The target is a macro domain-containing protein from Porphyromonas: MTARQLPNGWQQLSDRSDSQYTPECISVLQENEIFIFGSNLLGRHMGGAARTAHRVFNAEMGVFEGLTGQAYALPTLDKDMHPVTPEALRASFHRLLLFVLDHSKLTFYLTEVGCGIAGWPIEDVRDLLWKAVRELSEEAYELRAMPTNLLIPKRFSKS

The starting binder is a nanobody (VHH): QVQLVESGGGLVQAGGSLRLSCVVSGSISRIYRMGWYRQAPGKQRELVAAINYNDIIEYVDSVKGRFTISKDNAKKTVYLQMNSLKPEDTADYFCNLFLDRKTGDTVWGQGTQVTVSS

Co-folded model of the target and the binder:
């Protein structure tokens, strides 16, 4: 074996099939599956993916970050519904990745957070996600790996 | 600097319509996102509708199908067409420009009152 050694719990994206990326539409999840959606700092889950998270996956109103029901809130908007700063989004990805790694029996589906009304270009969100990966593991970043239990949008896999 | 002037508010009966306008004055190079917000007495300010530089539009669920946001870049104006108005739409309506993601630079208008009577 001559490949670089990944830390436990990481998988190279090159080993994934197309079915191991987040589907464009998620309406049903199995019991151990978690819907990651973009939230605001008041936890008002009233539209877009946040409304789906609340109504379908039991995300709790008022909780702006973390797991409730079968949904994980990731803040992309502040209390005025303006985009958070790039540094705040990267930090939220860092906390998400740590949570995902610490919950290996759950499977997490990351949506295209921040790319709707928050107005983030796909490339910018993708780059912040990969910066957070690098902060956790230089090897995972170099090998283009994600936690084995985290599915990401296909558009976040290309750099 | 940059100023916003809202107009078009007023008193209207339930089922009626109003069109709000927000005229942007001053020198700006780019607007990242334009939005309409509202605040009823004793309530927190909430987003009603927004349009970003890529023309992605979002509405709060309670107004979908009734309200339409649009912009006219040549006139530096953002509009909110409000149809089928309900008493619960009564609020001060504010225009907002979000200019820069990194700095958080934003501009708020003074607001225009919309009152919907039953």

The target site consists mostly of loops, around R44–G47, D78–T85 and C115–P121, with helical residues R51, R55 and D124. Numbering is sequential along each chain and follows no antibody scheme. All structures and effects on binding are computed estimates, untested by experiment. Each candidate makes substitutions in the parent sequence, the best binder so far, and is compared with it.

Are N54R and E58L likely to make the binder stickier toward the target? Yes, likely far stickier, and this candidate becomes the parent sequence. The starting nanobody has no reliable modeled placement. Now, in CDR2, R54 hydrogen-bonds to the target's C115 backbone, and L58 rests against target G47 and I117. Leucine plausibly suits this nonpolar patch better than charged glutamate, though neither substitution is tested alone.

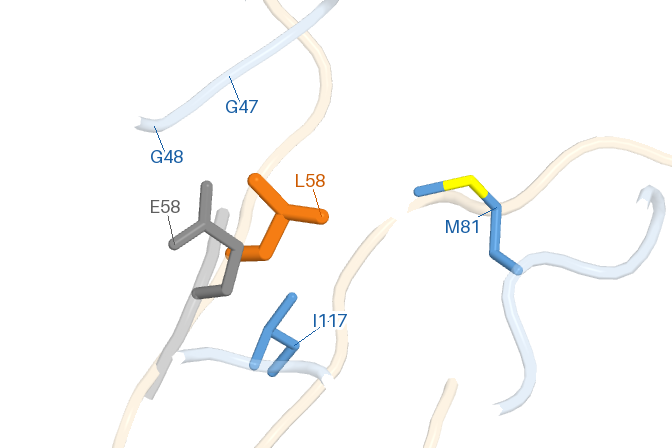
E58L is shown with the old side chain gray, the new one orange, and target G47, G48, M81 and I117 blue. Only one of the repeated predictions is pictured each time, with dashes for its possible hydrogen bonds; a bond that most other predictions lack is treated as absent in the text.

Can I order Y32D with R54N without worrying about losing binding? Yes, predicted binding holds about steady, and the parent sequence stays. In CDR1, Y32 lies against target P83 and G119 and hydrogen-bonds to the A118–W120 backbone, whereas aspartate only grazes P83. N54 loses the bond to target C115. Binder R101 may compensate by reaching target P83 and the A118 backbone, although it gives up its salt bridge to D124.

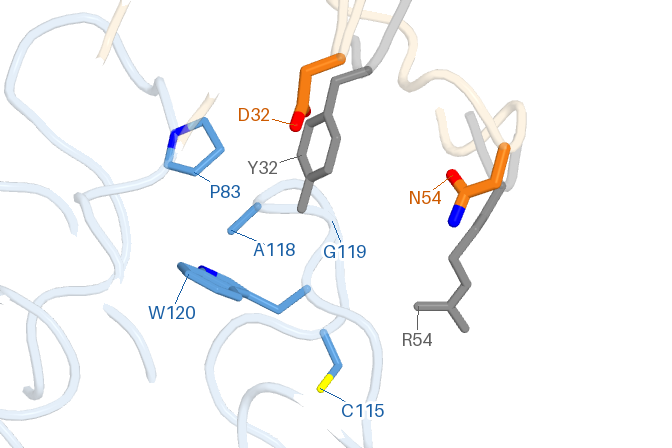
Y32D and R54N appear with target P83, C115 and A118–W120.

True or false: the R54D and T106S candidate is predicted to bind less tightly than the parent sequence. True, far less tightly, so it is dropped. The parent's R54 bonds to target C115 and its CDR3 residue T106 touches target H82, but this candidate cannot be placed reliably. Aspartate cannot donate arginine's hydrogen bond and its negative charge may be unwelcome, though the pairing leaves the cause uncertain.

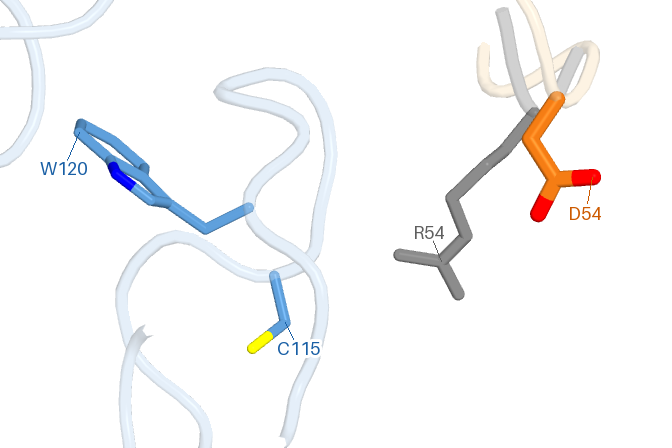
R54D is overlaid on the parent's pose beside target C115 and W120.

Would N52Y likely compromise the binder's hold on the target? Yes, likely severely, and the parent sequence stays. N52 in CDR2 hydrogen-bonds to the backbone of target G116 and I117, and with tyrosine no convincing complex emerges. The small amide probably fits close to this loop, where a bulky ring cannot reproduce its bonds.

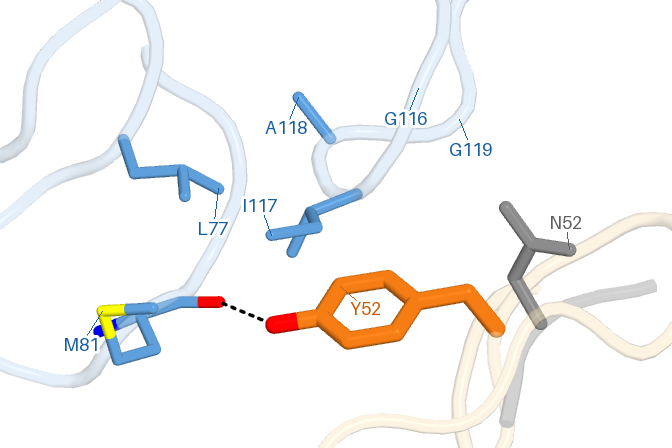
N52Y is shown near target L77, M81 and G116–G119.

Is R33L likely to make the binder stickier? Yes, likely stickier, and it is carried forward. In CDR1, R33 contacts target H82 and I117 and hydrogen-bonds to the M81 backbone. Leucine gives up the bond but keeps the packing, while binder R101 gains contact with target P83. A compact hydrophobic side chain may fill this space without the cost of burying a charge.

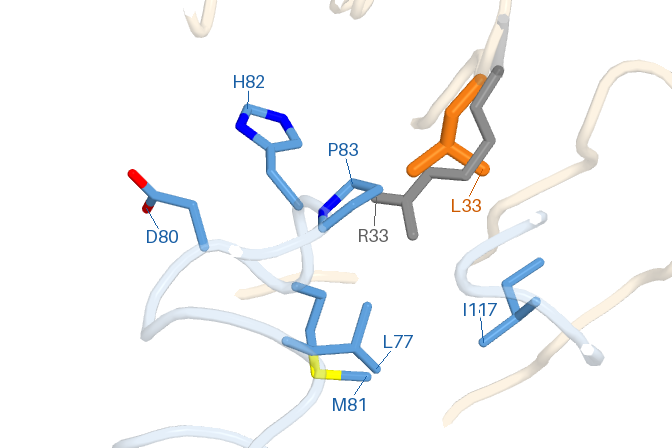
R33L appears among target L77, D80–P83 and I117.

Can I order Y32V with N96Y without risking binding? No, predicted binding drops sharply, and neither is kept. In the parent, Y32 bonds to the target's A118–W120 backbone, and N96 in CDR3 hydrogen-bonds to target H82. The candidate has no dependable bound arrangement. Since an earlier candidate tolerates losing Y32, crowding at 96 is a reasonable suspect, but valine may also contribute.

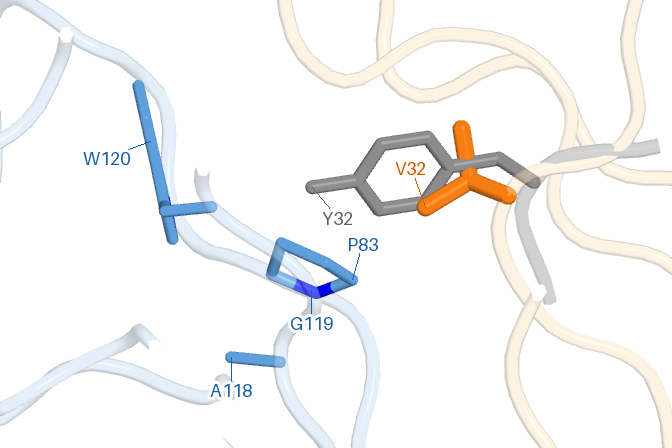
Y32V is shown with target P83 and A118–W120.

True or false: the L33Y and Y59F candidate is expected to bind less tightly than the parent sequence. True, so it is set aside. Y33 keeps leucine's contacts with target H82 and I117, adding P83 and a hydrogen bond to the M81 backbone. Position 59 in CDR2 only brushes target M46 with either ring. These contacts do not explain the decline.

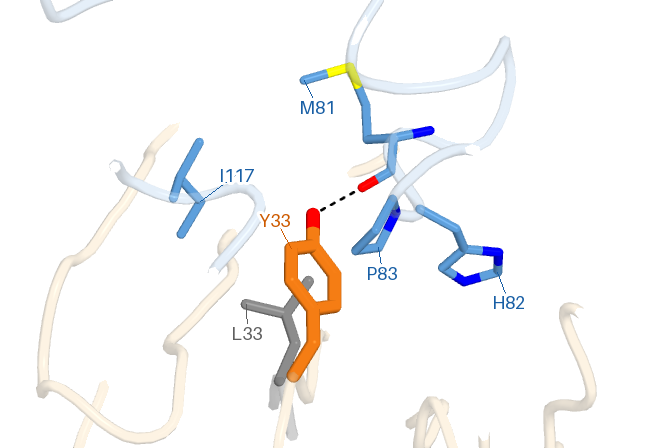
L33Y appears beside target M81–P83 and I117.

Would G104R with D105E likely compromise the binder's hold? Unlikely; the predicted hold tightens, and both join the parent sequence. Neither original CDR3 residue has a lasting target contact. R104 now hydrogen-bonds to the target's P83 backbone and lies against T85, while E105 stays unengaged. Arginine's long reach is the likelier source of the gain, which comes despite binder Y37 losing its bond to target H82, but the substitutions are not separated.

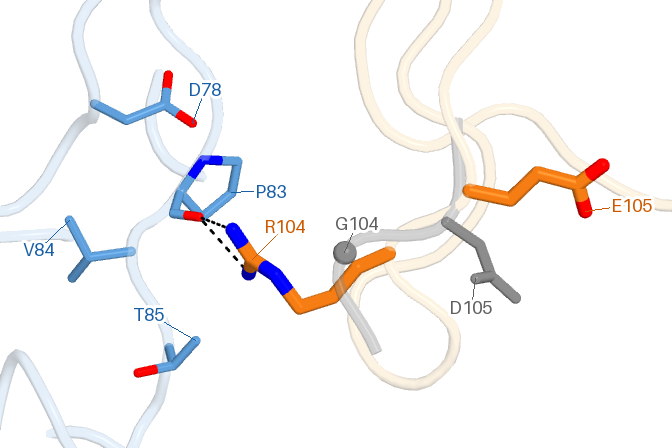
G104R and D105E are shown with target D78 and P83–T85.

Is D100N likely to make the binder stickier? No, binding is likely unchanged, and the parent sequence stays. Neither aspartate nor asparagine at this CDR3 position consistently touches the target, which may be why removing the charge matters little.

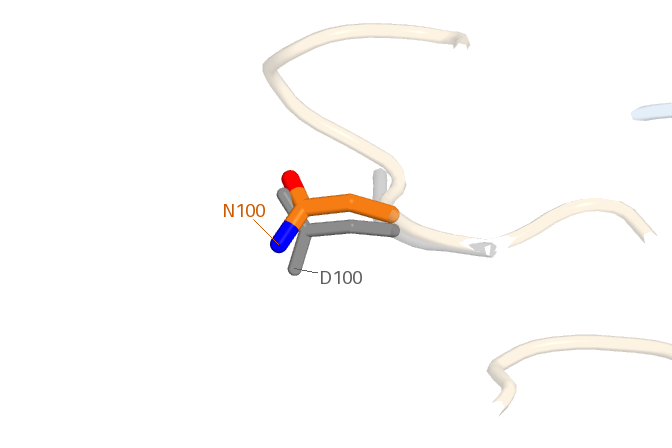
D100N is shown with no target residue close enough to draw.

Can I order R101P without worrying about losing binding? Yes, binding is expected to hold steady, though the substitution is not adopted. R101 in CDR3 rests on target P83 and W120 and forms a salt bridge with D124. Proline loses all of this, and binder T106 slips off target H82. Arginine's contacts apparently bring little net benefit, perhaps because water competes for the charged groups.

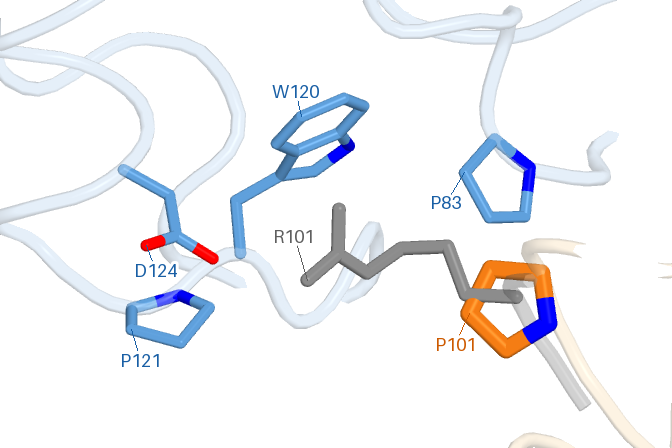
R101P appears with target P83, W120, P121 and D124.

True or false: the R54N and R101F candidate is predicted to bind less tightly than the parent sequence. False; modeled binding is roughly equal, and the parent stays. N54 loses the bond to target C115, while F101 covers target P83, G119 and W120 without the salt bridge. Binder Y32 loses its contacts with target P83 and A118, but binder I56 and L58 gain target I117 and M46, respectively. The gains and losses may cancel.

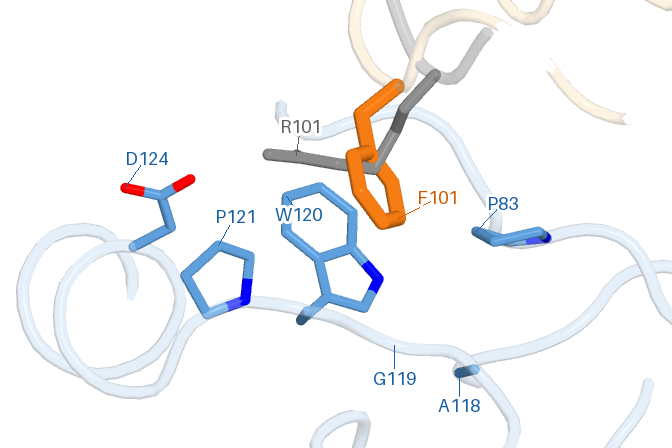
R101F is shown beside target P83, A118–P121 and D124.

Would A50D likely compromise the binder's hold? Yes, likely by a large margin, so alanine stays. A50 in CDR2 sits against target I117, and the aspartate candidate finds no credible placement. Pressing a larger, charged group against isoleucine probably strips away its water without supplying a polar partner.

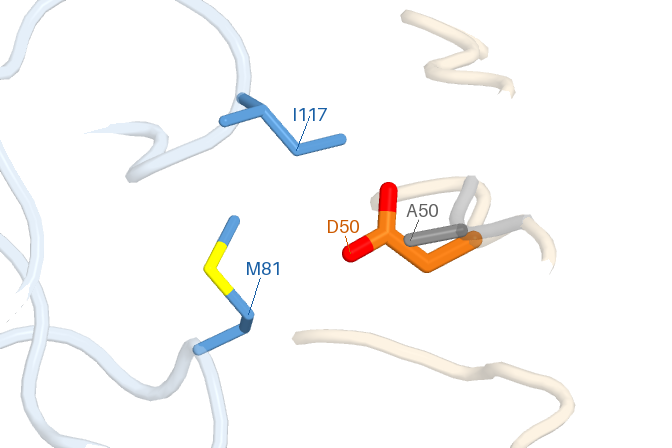
A50D is overlaid on the parent's pose near target M81 and I117.

Are Y32P and Y59A likely to make the binder stickier? No, likely less sticky, and neither is kept. Proline loses tyrosine's contacts with target P83 and A118–W120, and A59 loses a faint touch on target M46. Other contacts rearrange, and binder R101 loses its salt bridge. Because the candidate carrying Y32D holds steady, proline's backbone constraint or the missing ring at 59 may matter more than the lost Y32 contacts.

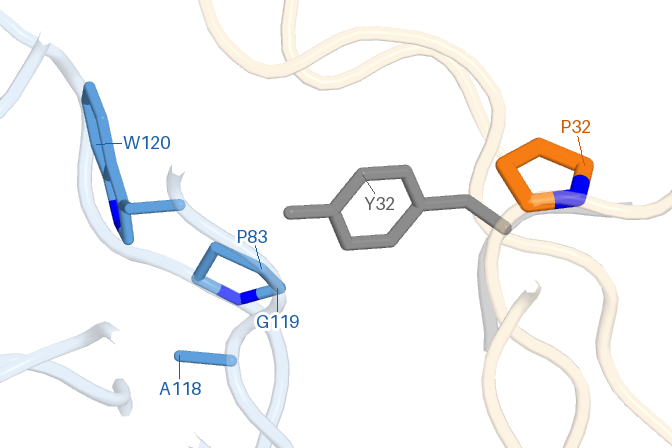
Y32P appears with target P83 and A118–W120.

Can I order R101P with T106S without sacrificing binding? Yes, predicted binding stays about level, and the parent sequence is retained. Proline again loses arginine's contacts, S106 only skims target H82 where threonine rests against it, and binder R104 leaves target T85. Tolerance of serine here points toward R54D as the cause of the earlier drop with T106S, although the parent differs.

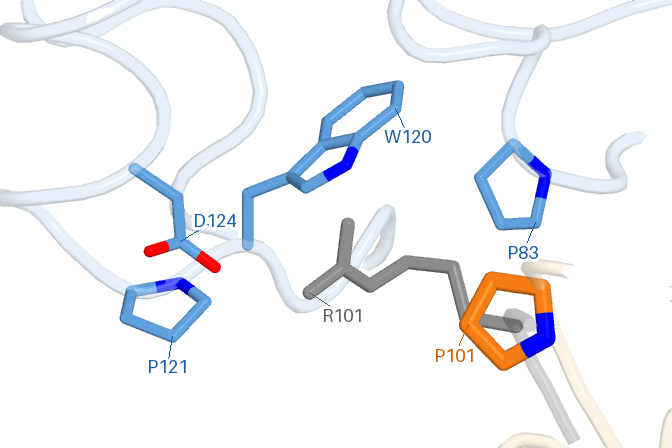
R101P is shown near target P83, W120, P121 and D124.

True or false: the L33A and I51L candidate is expected to bind less tightly than the parent sequence. True, and it is discarded. Alanine loses L33's contacts with target H82 and I117, while either residue at CDR2 position 51 scarcely reaches I117. Binder T106 also leaves target H82, though binder Y37 regains its bond there. Lost packing at 33 is the likelier cause, but an effect of I51L cannot be excluded.

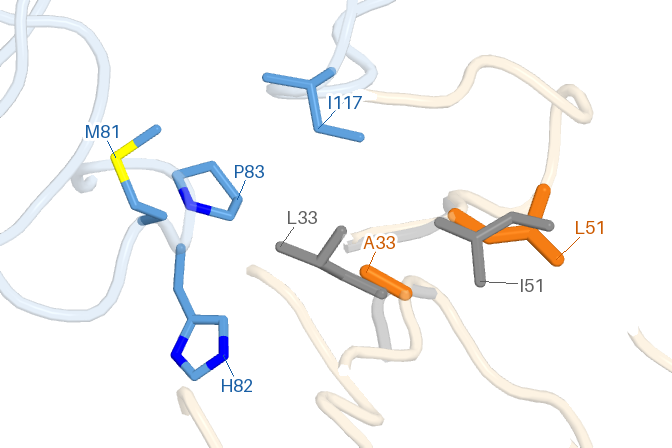
L33A and I51L appear with target M81–P83 and I117.

Would N96F likely compromise the binder's hold? Yes, the predicted hold weakens, so asparagine stays. Phenylalanine loses the hydrogen bond to target H82 and makes no stable contact in its place. Binder L33 and T106 stop packing against that histidine, though T106 now hydrogen-bonds to it, and binder A50 leaves target I117. The ring seems to disturb its neighbors, consistent with the drop in the candidate carrying N96Y.

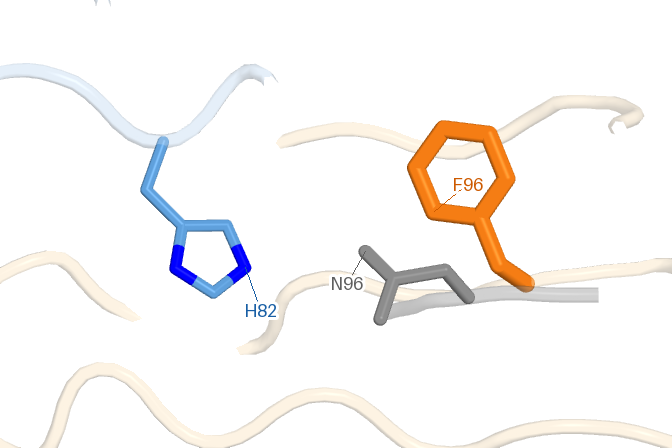
N96F is shown beside target H82.

The best design overall carries R33L, N54R, E58L, G104R and D105E. It is predicted to bind far better than the start, with moderate confidence in its modeled interface. Its sequence is: QVQLVESGGGLVQAGGSLRLSCVVSGSISRIYLMGWYRQAPGKQRELVAAINYRDIILYVDSVKGRFTISKDNAKKTVYLQMNSLKPEDTADYFCNLFLDRKTRETVWGQGTQVTVSS

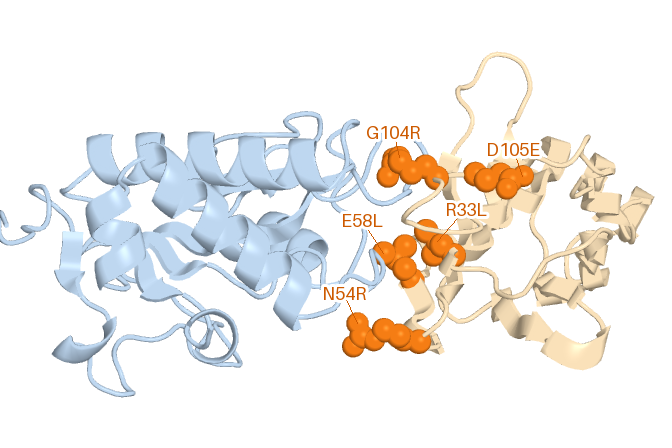
The whole complex shows the target in pale blue and the binder in pale orange, with side chains that differ from the start as orange spheres.

The predictions favor a binder that grips the target loops around H82 and I117 through nonpolar packing and hydrogen bonds, many to backbone atoms. On the binder, that means leucine at 33, small nonpolar alanine at 50, and compact, hydrogen-bonding asparagines at 52 and 96. Hydrophobic L58 and long-reaching R104 also look favorable, although each arrives with a second substitution. Binder Y32, R54, R101 and T106 touch the target too, yet each is replaced in some candidate with little predicted change.

The predictions argue against aspartate at 50 and aromatic rings at 52 or 96. Less certainly, because the evidence comes from paired substitutions, they also disfavor aspartate at 54, proline at 32, and either shrinking L33 to alanine or enlarging it to tyrosine.